# Side-chain changes in a minibinder against Rrf1

The starting design was an 87-residue minibinder that the model could not place reliably on its target, protein Rrf1 from Nitratidesulfovibrio vulgaris. All structures and outcomes described here were computed, and remain plausible predictions untested by experiment.

Target sequence: MPARILVVQEDPDIAAYLVSLFRQAGYKADAATEGPDAVEMVQASRPDVVFLDLALPQRWGPRFYSWMVTQPGCGNVPVVLVTDFAGLELMVPNAVGTVDKPFDPVLLLALVDRALATYAKGTPDTPDTTGAPAPDNR

Starting binder sequence: MKLELLQAKLVKDKNGKEYVIKAVKVIDDGKVVYTRAVYRVPIDDPDNPESVVGYYANHEVVEIEPISEEIRKLLKKLAKEAYKKLQ

Predicted structure:
Amino acid sequence: MPARILVVQEDPDIAAYLVSLFRQAGYKADAATEGPDAVEMVQASRPDVVFLDLALPQRWGPRFYSWMVTQPGCGNVPVVLVTDFAGLELMVPNAVGTVDKPFDPVLLLALVDRALATYAKGTPDTPDTTGAPAPDNR
Amino acid sequence: MKLELLQAKLVKDKNGKEYVIKAVKVIDDGKVVYTRAVYRVPIDDPDNPESVVGYYANHEVVEIEPISEEIRKLLKKLAKEAYKKLQ
């Protein structure tokens, strides 16, 4: 029953690094480098933490986030923003913080542990009674 | 057109450049255009704000539109008030 981490990141080297780090730490981790793949992964299995790059092509960062939080059980999934832009968490109500290169693996894992401990306690299904349709795959 | 300030934060990037990050609700003719639109305004060049992301009233993300002259003027006016309060 390890926690599931979804990495949504266009840069495949960053995505592979994060997935490898989290798997070595004992989490279930997967990556999507495009928005439609991230949608499919959430539909297959609900994540417990999302590492999200808001600057994905075709606005898939905010499109994915806005869609995901309407899905059953996903309204309070904690989000870590992968960005060099301090303060970006103002854009995402569920954001617990931001990270950027160079990644400190000790701090990354501590952030995941903190997010899981904080948000897992009080997260019943969201009061949103209907999941929104998946965004357009274009 | 009316901008309603939701939140503002003074931030500094890796190079030491300062910005005000603003989350605003955008209303035009009484109709909500964005429930939350995020802009960043360089402290040293406030006439050149940048859009970051917009959410429409139904939580759907839409095309990030170029900042219109009307929005730019409203952001500049709002920036003067927010910066004063953040000091």
């Amino acid at each position: 029953m390890p926690a599931r981490i979804l990495v949504v990141q266009e840069d495949p080297d960053i995505a592979a690094y994060l997935v490898s780090l989290f798997r070595q730490a004992g989490y279930k981790a997967d990556a999507a480098t495009e928005g439609p793949d991230a949608v499919e992964m959430v539909q297959a299995s609900r994540p417990d933490v999302v590492f999200l790059d808001l600057a994905l092509p075709q606005r898939w960062g905010p499109r994915f986030y806005s869609w995901m939080v309407t899905q059953p059980g996903c309204g309070n999934v904690p989000v870590v923003l992968v960005t060099d832009f301090a303060g970006l968490e103002l854009m995402v109500p569920n954001a617990v913080g931001t990270v950027d290169k160079p990644f400190d693996p000790v701090l990354l894992l501590a952030l995941v542990d903190r997010a899981l401990a904080t948000y897992a306690k009080g997260t019943p299904d969201t009061p949103d009674t209907t999941g929104a349709p998946a965004p357009d795959n274009r | 057109m009316k901008l309603e300030l939701l939140q503002a934060k003074l931030v500094k990037d890796k190079n030491g450049k300062e910005y005000v990050i603003k989350a605003v609700k955008v209303i035009d003719d009484g109709k909500v255009v964005y429930t939350r639109a995020v802009y960043r305004v360089p402290i040293d060049d406030p006439d050149n704000p940048e859009s970051v992301v917009g959410y429409y009233a139904n939580h759907e993300v839409v095309e990030i539109e170029p900042i219109s002259e009307e929005i730019r003027k409203l952001l500049k006016k709002l920036a003067k008030e927010a910066y004063k309060k953040l000091q």

Each candidate was made from, and compared with, the best design so far, called the reference. Changes always refer to binder residues.

## 1. Q7Y and E60Q

Combining Q7Y in strand 1 with E60Q in strand 5 gave a candidate that scored below the starting design. Neither design had a reliable placement, so contacts could not explain the decline.

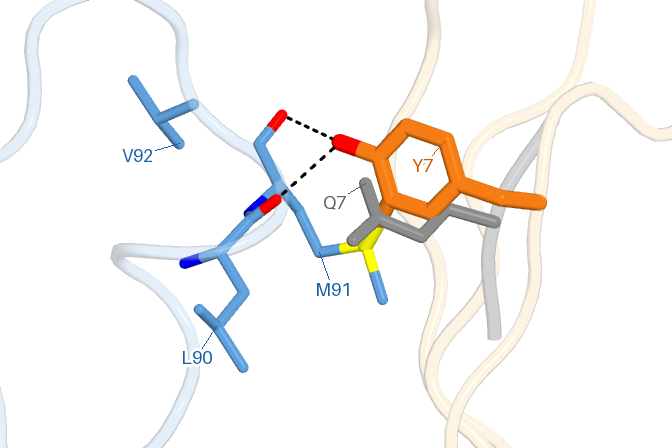
Q7Y near target Leu90, Met91 and Val92, with the old side chain gray, the new one orange and target residues blue. The close-ups each come from a single predicted structure, whose polar contacts are dashed; the text goes by what most predictions agree on, which may be fewer bonds.

## 2. E60Q and E63Q

E60Q, paired with the loop change E63Q, scored level with the starting design. Removing two negative charges left the binder's position unresolved.

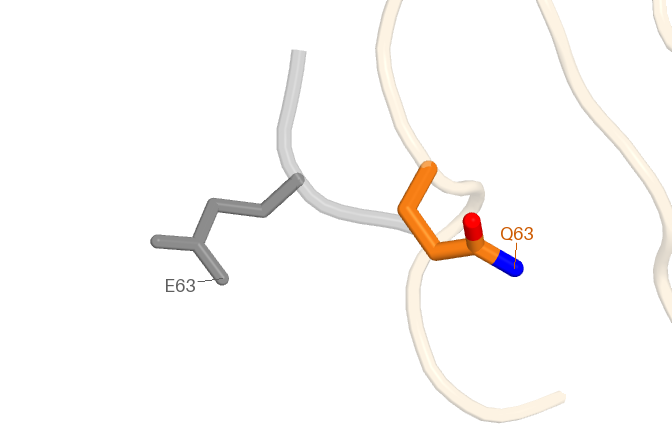
E63Q, with the old binder laid onto the new pose and no target residue close enough to draw.

## 3. V52W

V52W in strand 4 was expected to make little difference. With a bulky indole in place of valine, the binder still lacked a definite seat on the target.

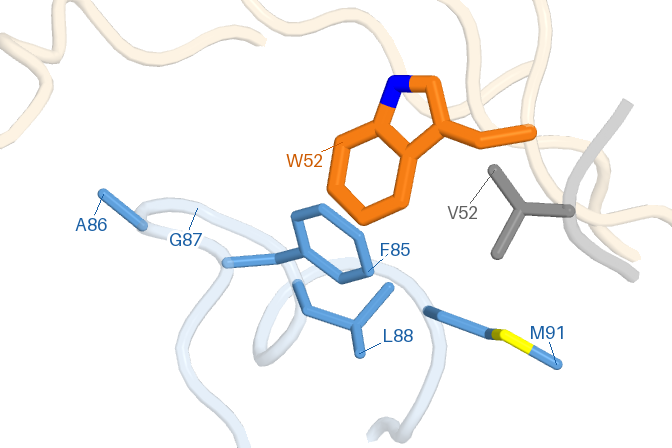
V52W near target Phe85, Ala86, Gly87, Leu88 and Met91.

## 4. V52L

V52L scored above the starting design and became the reference. The binder now adopted a well-defined pose, with its Leu52 against target Met91. Leucine may have supplied nonpolar reach that valine lacked, without the rigid bulk of tryptophan.

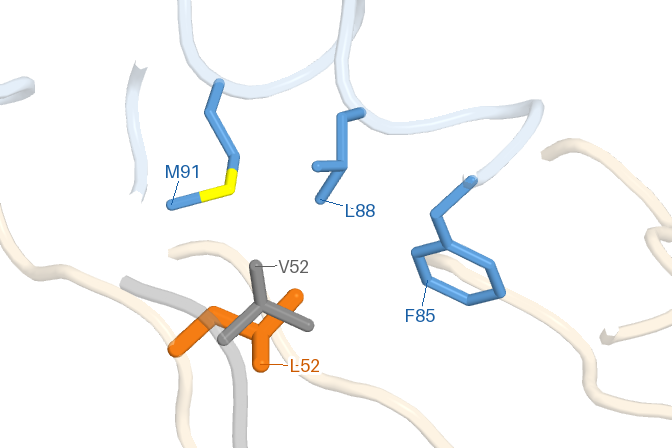
V52L beside target Phe85, Leu88 and Met91.

## 5. K22L and V26I

Together, K22L and V26I in strand 2 were expected to help, and both were carried forward. Neither position made consistent target contact before or after. An effect on the binder's own sheet was possible, but neither change could be credited alone.

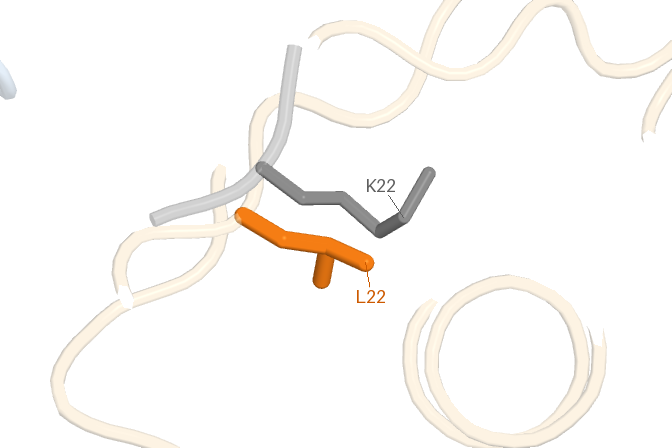
K22L, with no target residue close enough to draw.

## 6. E60L

E60L scored below the reference. Binder Glu60 had only grazed target Ser66, yet with leucine there the whole pose became uncertain. So marginal a contact did not readily explain the loss.

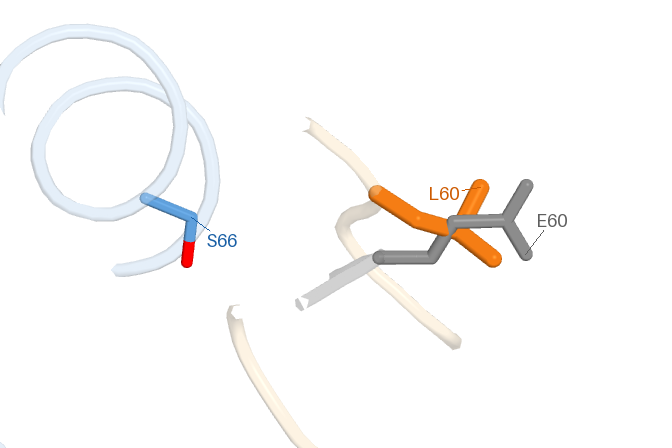
E60L near target Ser66.

## 7. H59Q and V61Q

The strand 5 changes H59Q and V61Q scored about the same as the reference. Binder His59 had rested on target Thr70 and formed a backbone hydrogen bond to Ser66, while binder Val61 lay against target Pro62 and Arg63. Both glutamines made only glancing contacts. Other contacts came and went, and gains such as binder Tyr55 against target Met91 and Pro93 may have compensated.

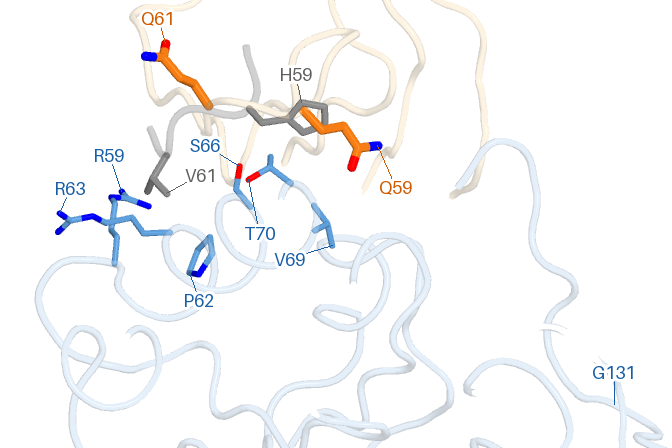
H59Q and V61Q near target Pro62, Arg63, Ser66, Val69 and Thr70.

## 8. Y55M

Y55M in strand 4 was expected neither to help nor to hurt. Binder Tyr55 had leaned on target Tyr65 and Ser66 and hydrogen-bonded to the Met91 backbone. Methionine, lacking the hydroxyl, only brushed target Ser66 and Met91. The pose shifted, and new contacts, including binder Arg36 with target Met91, perhaps offset the losses.

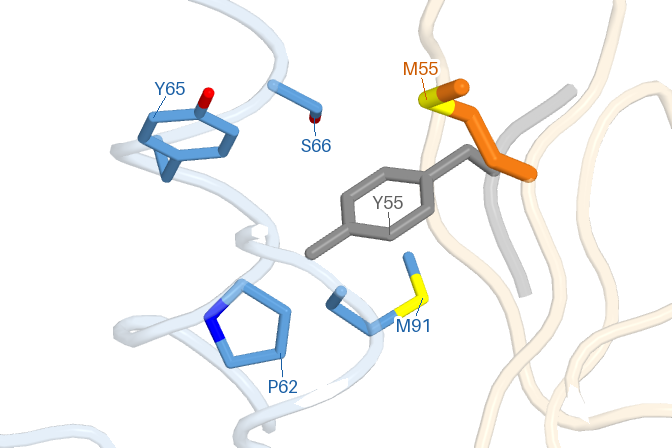
Y55M among target Pro62, Tyr65, Ser66 and Met91.

## 9. A8Y and R40S

A candidate with A8Y in strand 1 and R40S in strand 3 scored on a par with the reference. Binder position 8 remained peripheral, while Ser40 lost the arginine's contact with target Phe85. The binder moved, trading contacts at target Met91 and Ser66 for others near the target's C-terminus, including backbone hydrogen bonds to Asn137.

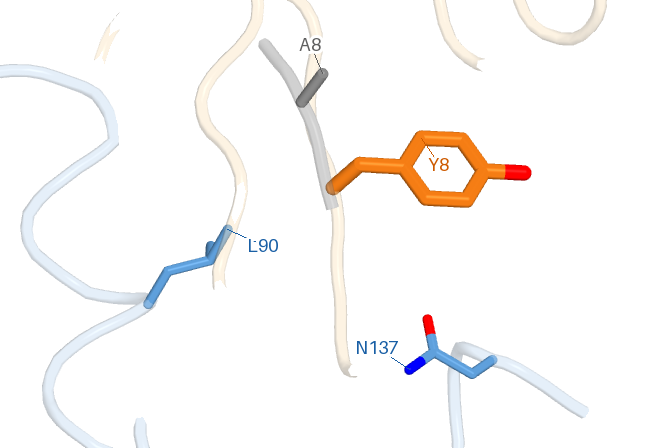
A8Y near target Leu90 and Asn137.

## 10. I21A and H59G

I21A in strand 2 and H59G in strand 5 scored above the reference and were both retained. Binder Ile21 had contacted target Phe85, Gly87 and Leu90, whereas alanine kept only Leu90. Binder Gly59 lost the histidine's contacts with target Ser66 and Thr70.

Elsewhere, binder Val11 and Ala23 met target Gly87 and Leu90, respectively, and binder Arg40 gained a hydrogen bond to the target Ala86 backbone. Less bulk may have let the sheet settle against this stretch, although the two changes were not separated.

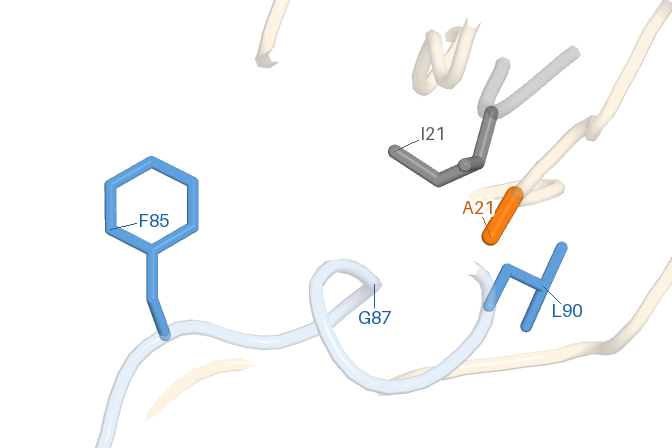
I21A facing target Phe85, Gly87 and Leu90.

## 11. Q7E

Q7E scored level with the reference. Glutamine and glutamate both lay against target Leu90, suggesting that their similar shape mattered more here than their charge.

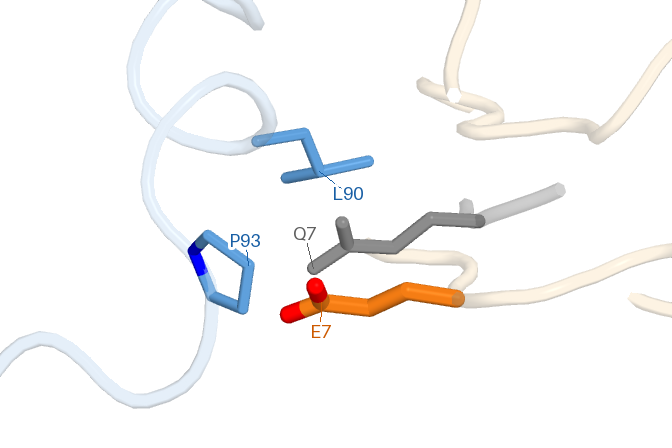
Q7E near target Leu90 and Pro93.

## 12. K9R and L74K

K9R in strand 1, with L74K in helix 1, was expected to hurt. Binder Arg9 stayed against target Leu90 but lost the lysine's salt bridge to Glu89, despite keeping its charge. Binder position 74 had no lasting target contact, though lysine there might have disturbed the fold. Either change could have been responsible.

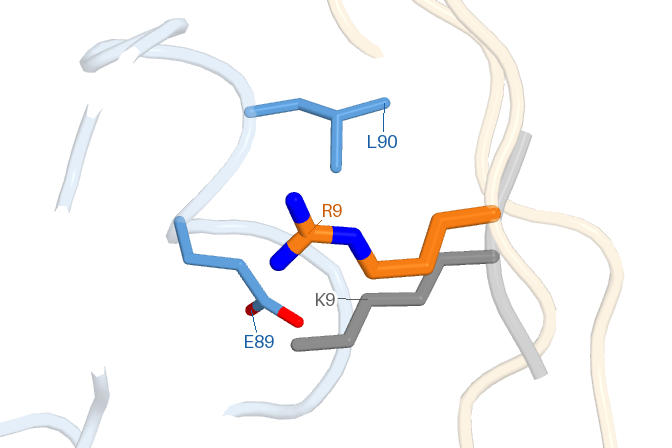
K9R beside target Glu89 and Leu90.

## 13. Y55E

The Y55E candidate scored above the reference and replaced it. Binder Tyr55 had lain against target Pro62 and Met91 and hydrogen-bonded to their backbones; glutamate instead hydrogen-bonded to target Ser66. Binder Arg36 and Val53 gained contacts with target Met91 and Pro62, respectively, while binder Val61 left target Arg59.

Removing the ring may have made room for neighbors while the carboxylate supplied a polar partner for the serine. Methionine, tried in an earlier reference, had brought no benefit.

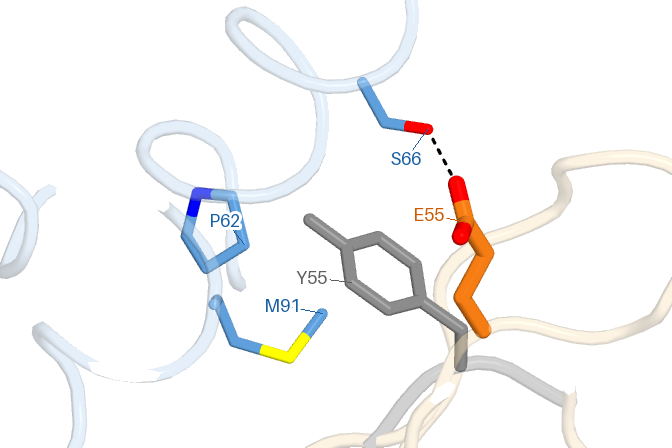
Y55E among target Pro62, Ser66 and Met91.

## 14. L22W and G59Y

L22W with G59Y scored slightly below the reference. Binder position 22 only skimmed target Leu90 with either side chain. In this reference, binder Gly59 formed a backbone hydrogen bond to target Ser66, which tyrosine exchanged for contacts with target Thr70 and Ala132. Binder Leu52 and Val53 also parted from target Leu88, and these losses may have narrowly outweighed gains elsewhere.

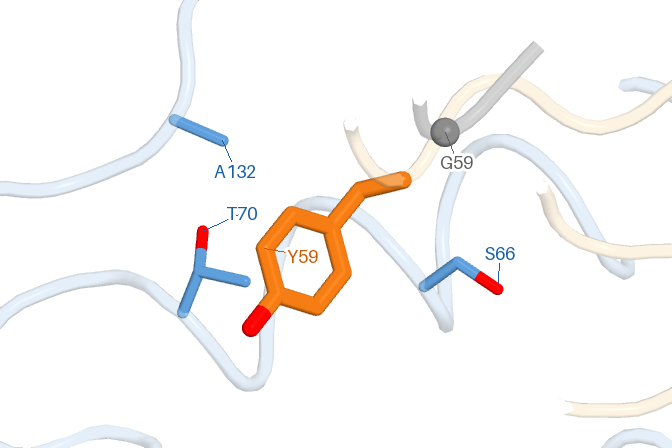
G59Y near target Ser66, Thr70 and Ala132.

## 15. A21S and E55S

A21S and E55S together were expected to be neutral. Binder Ser21 exchanged contact with target Leu90 for a hydrogen bond to the Gly87 backbone, while binder Ser55 lost the bond to target Ser66. The gain and losses may have canceled.

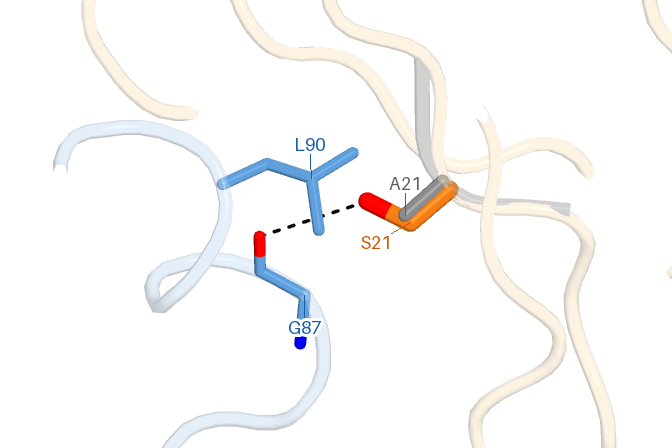
A21S beside target Gly87 and Leu90.

## 16. K12E

K12E in strand 1 scored much like the reference. Both side chains made only faint contact with target Ala86, consistent with a peripheral position that tolerated charge reversal.

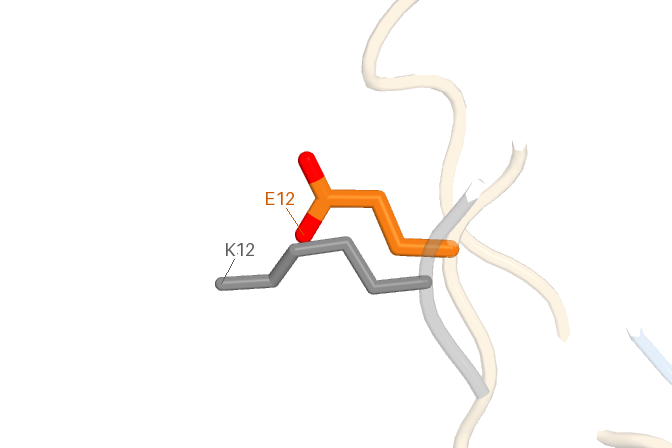
K12E, with no target residue close enough to draw.

## 17. V53E and V61F

With V53E in strand 4 and V61F in strand 5, the candidate scored far below the reference. Binder Val53 had nestled among target Arg59, Pro62, Leu88 and Met91. Glutamate engaged only Arg59, through a salt bridge and a backbone hydrogen bond. Binder position 61 moved from target Pro62 and Arg63 to Phe85, and binder Glu55 lost its bond to target Ser66.

New polar bonds apparently could not replace the nonpolar fit, although the effects of added charge and added bulk were not separated.

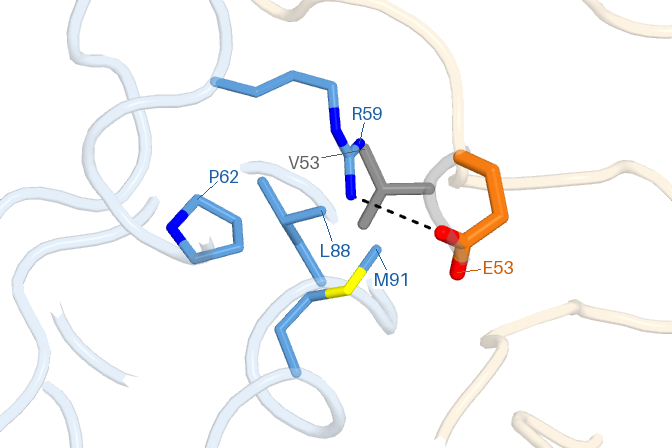
V53E among target Arg59, Pro62, Leu88 and Met91.

## Final design and target preferences

Candidate 13 was the best overall, carrying I21A, K22L, V26I, V52L, Y55E and H59G. It scored far above the starting design and had a confidently predicted interface.

Final binder sequence: MKLELLQAKLVKDKNGKEYVALAVKIIDDGKVVYTRAVYRVPIDDPDNPESLVGEYANGEVVEIEPISEEIRKLLKKLAKEAYKKLQ

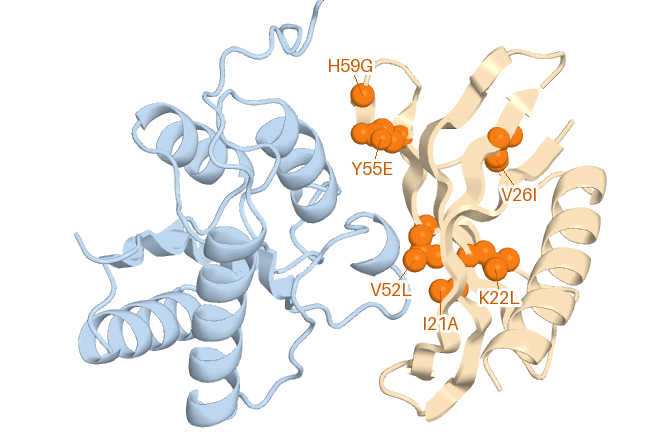
The final complex, with the target pale blue, the binder pale orange and side chains that differ from the start as orange spheres.

The predictions favored a sheet presenting small to medium nonpolar side chains to the target stretch from Phe85 to Met91. Binder Ala21, Ala23 and Val38 met target Leu90, binder Val11 covered target Ala86 and Gly87, and binder Leu52 reached target Phe85, Gly87 and Leu88. Binder Val53 and Val61 extended this surface to target Pro62.

Around it, the favored design used specific polar partners. Binder Lys9 paired with target Glu89, while binder Arg36 and Arg40 hydrogen-bonded to the target backbone at Leu90 and Ala86. Binder Glu55 and the Gly59 backbone both engaged target Ser66.

The predictions preferred leucine over valine or tryptophan at binder position 52, and glutamate over tyrosine at 55. They argued against E60L and the pairs Q7Y/E60Q, K9R/L74K and, mildly, L22W/G59Y. Above all, they disfavored jointly replacing the compact binder valines at 53 and 61 with a charge and a large ring.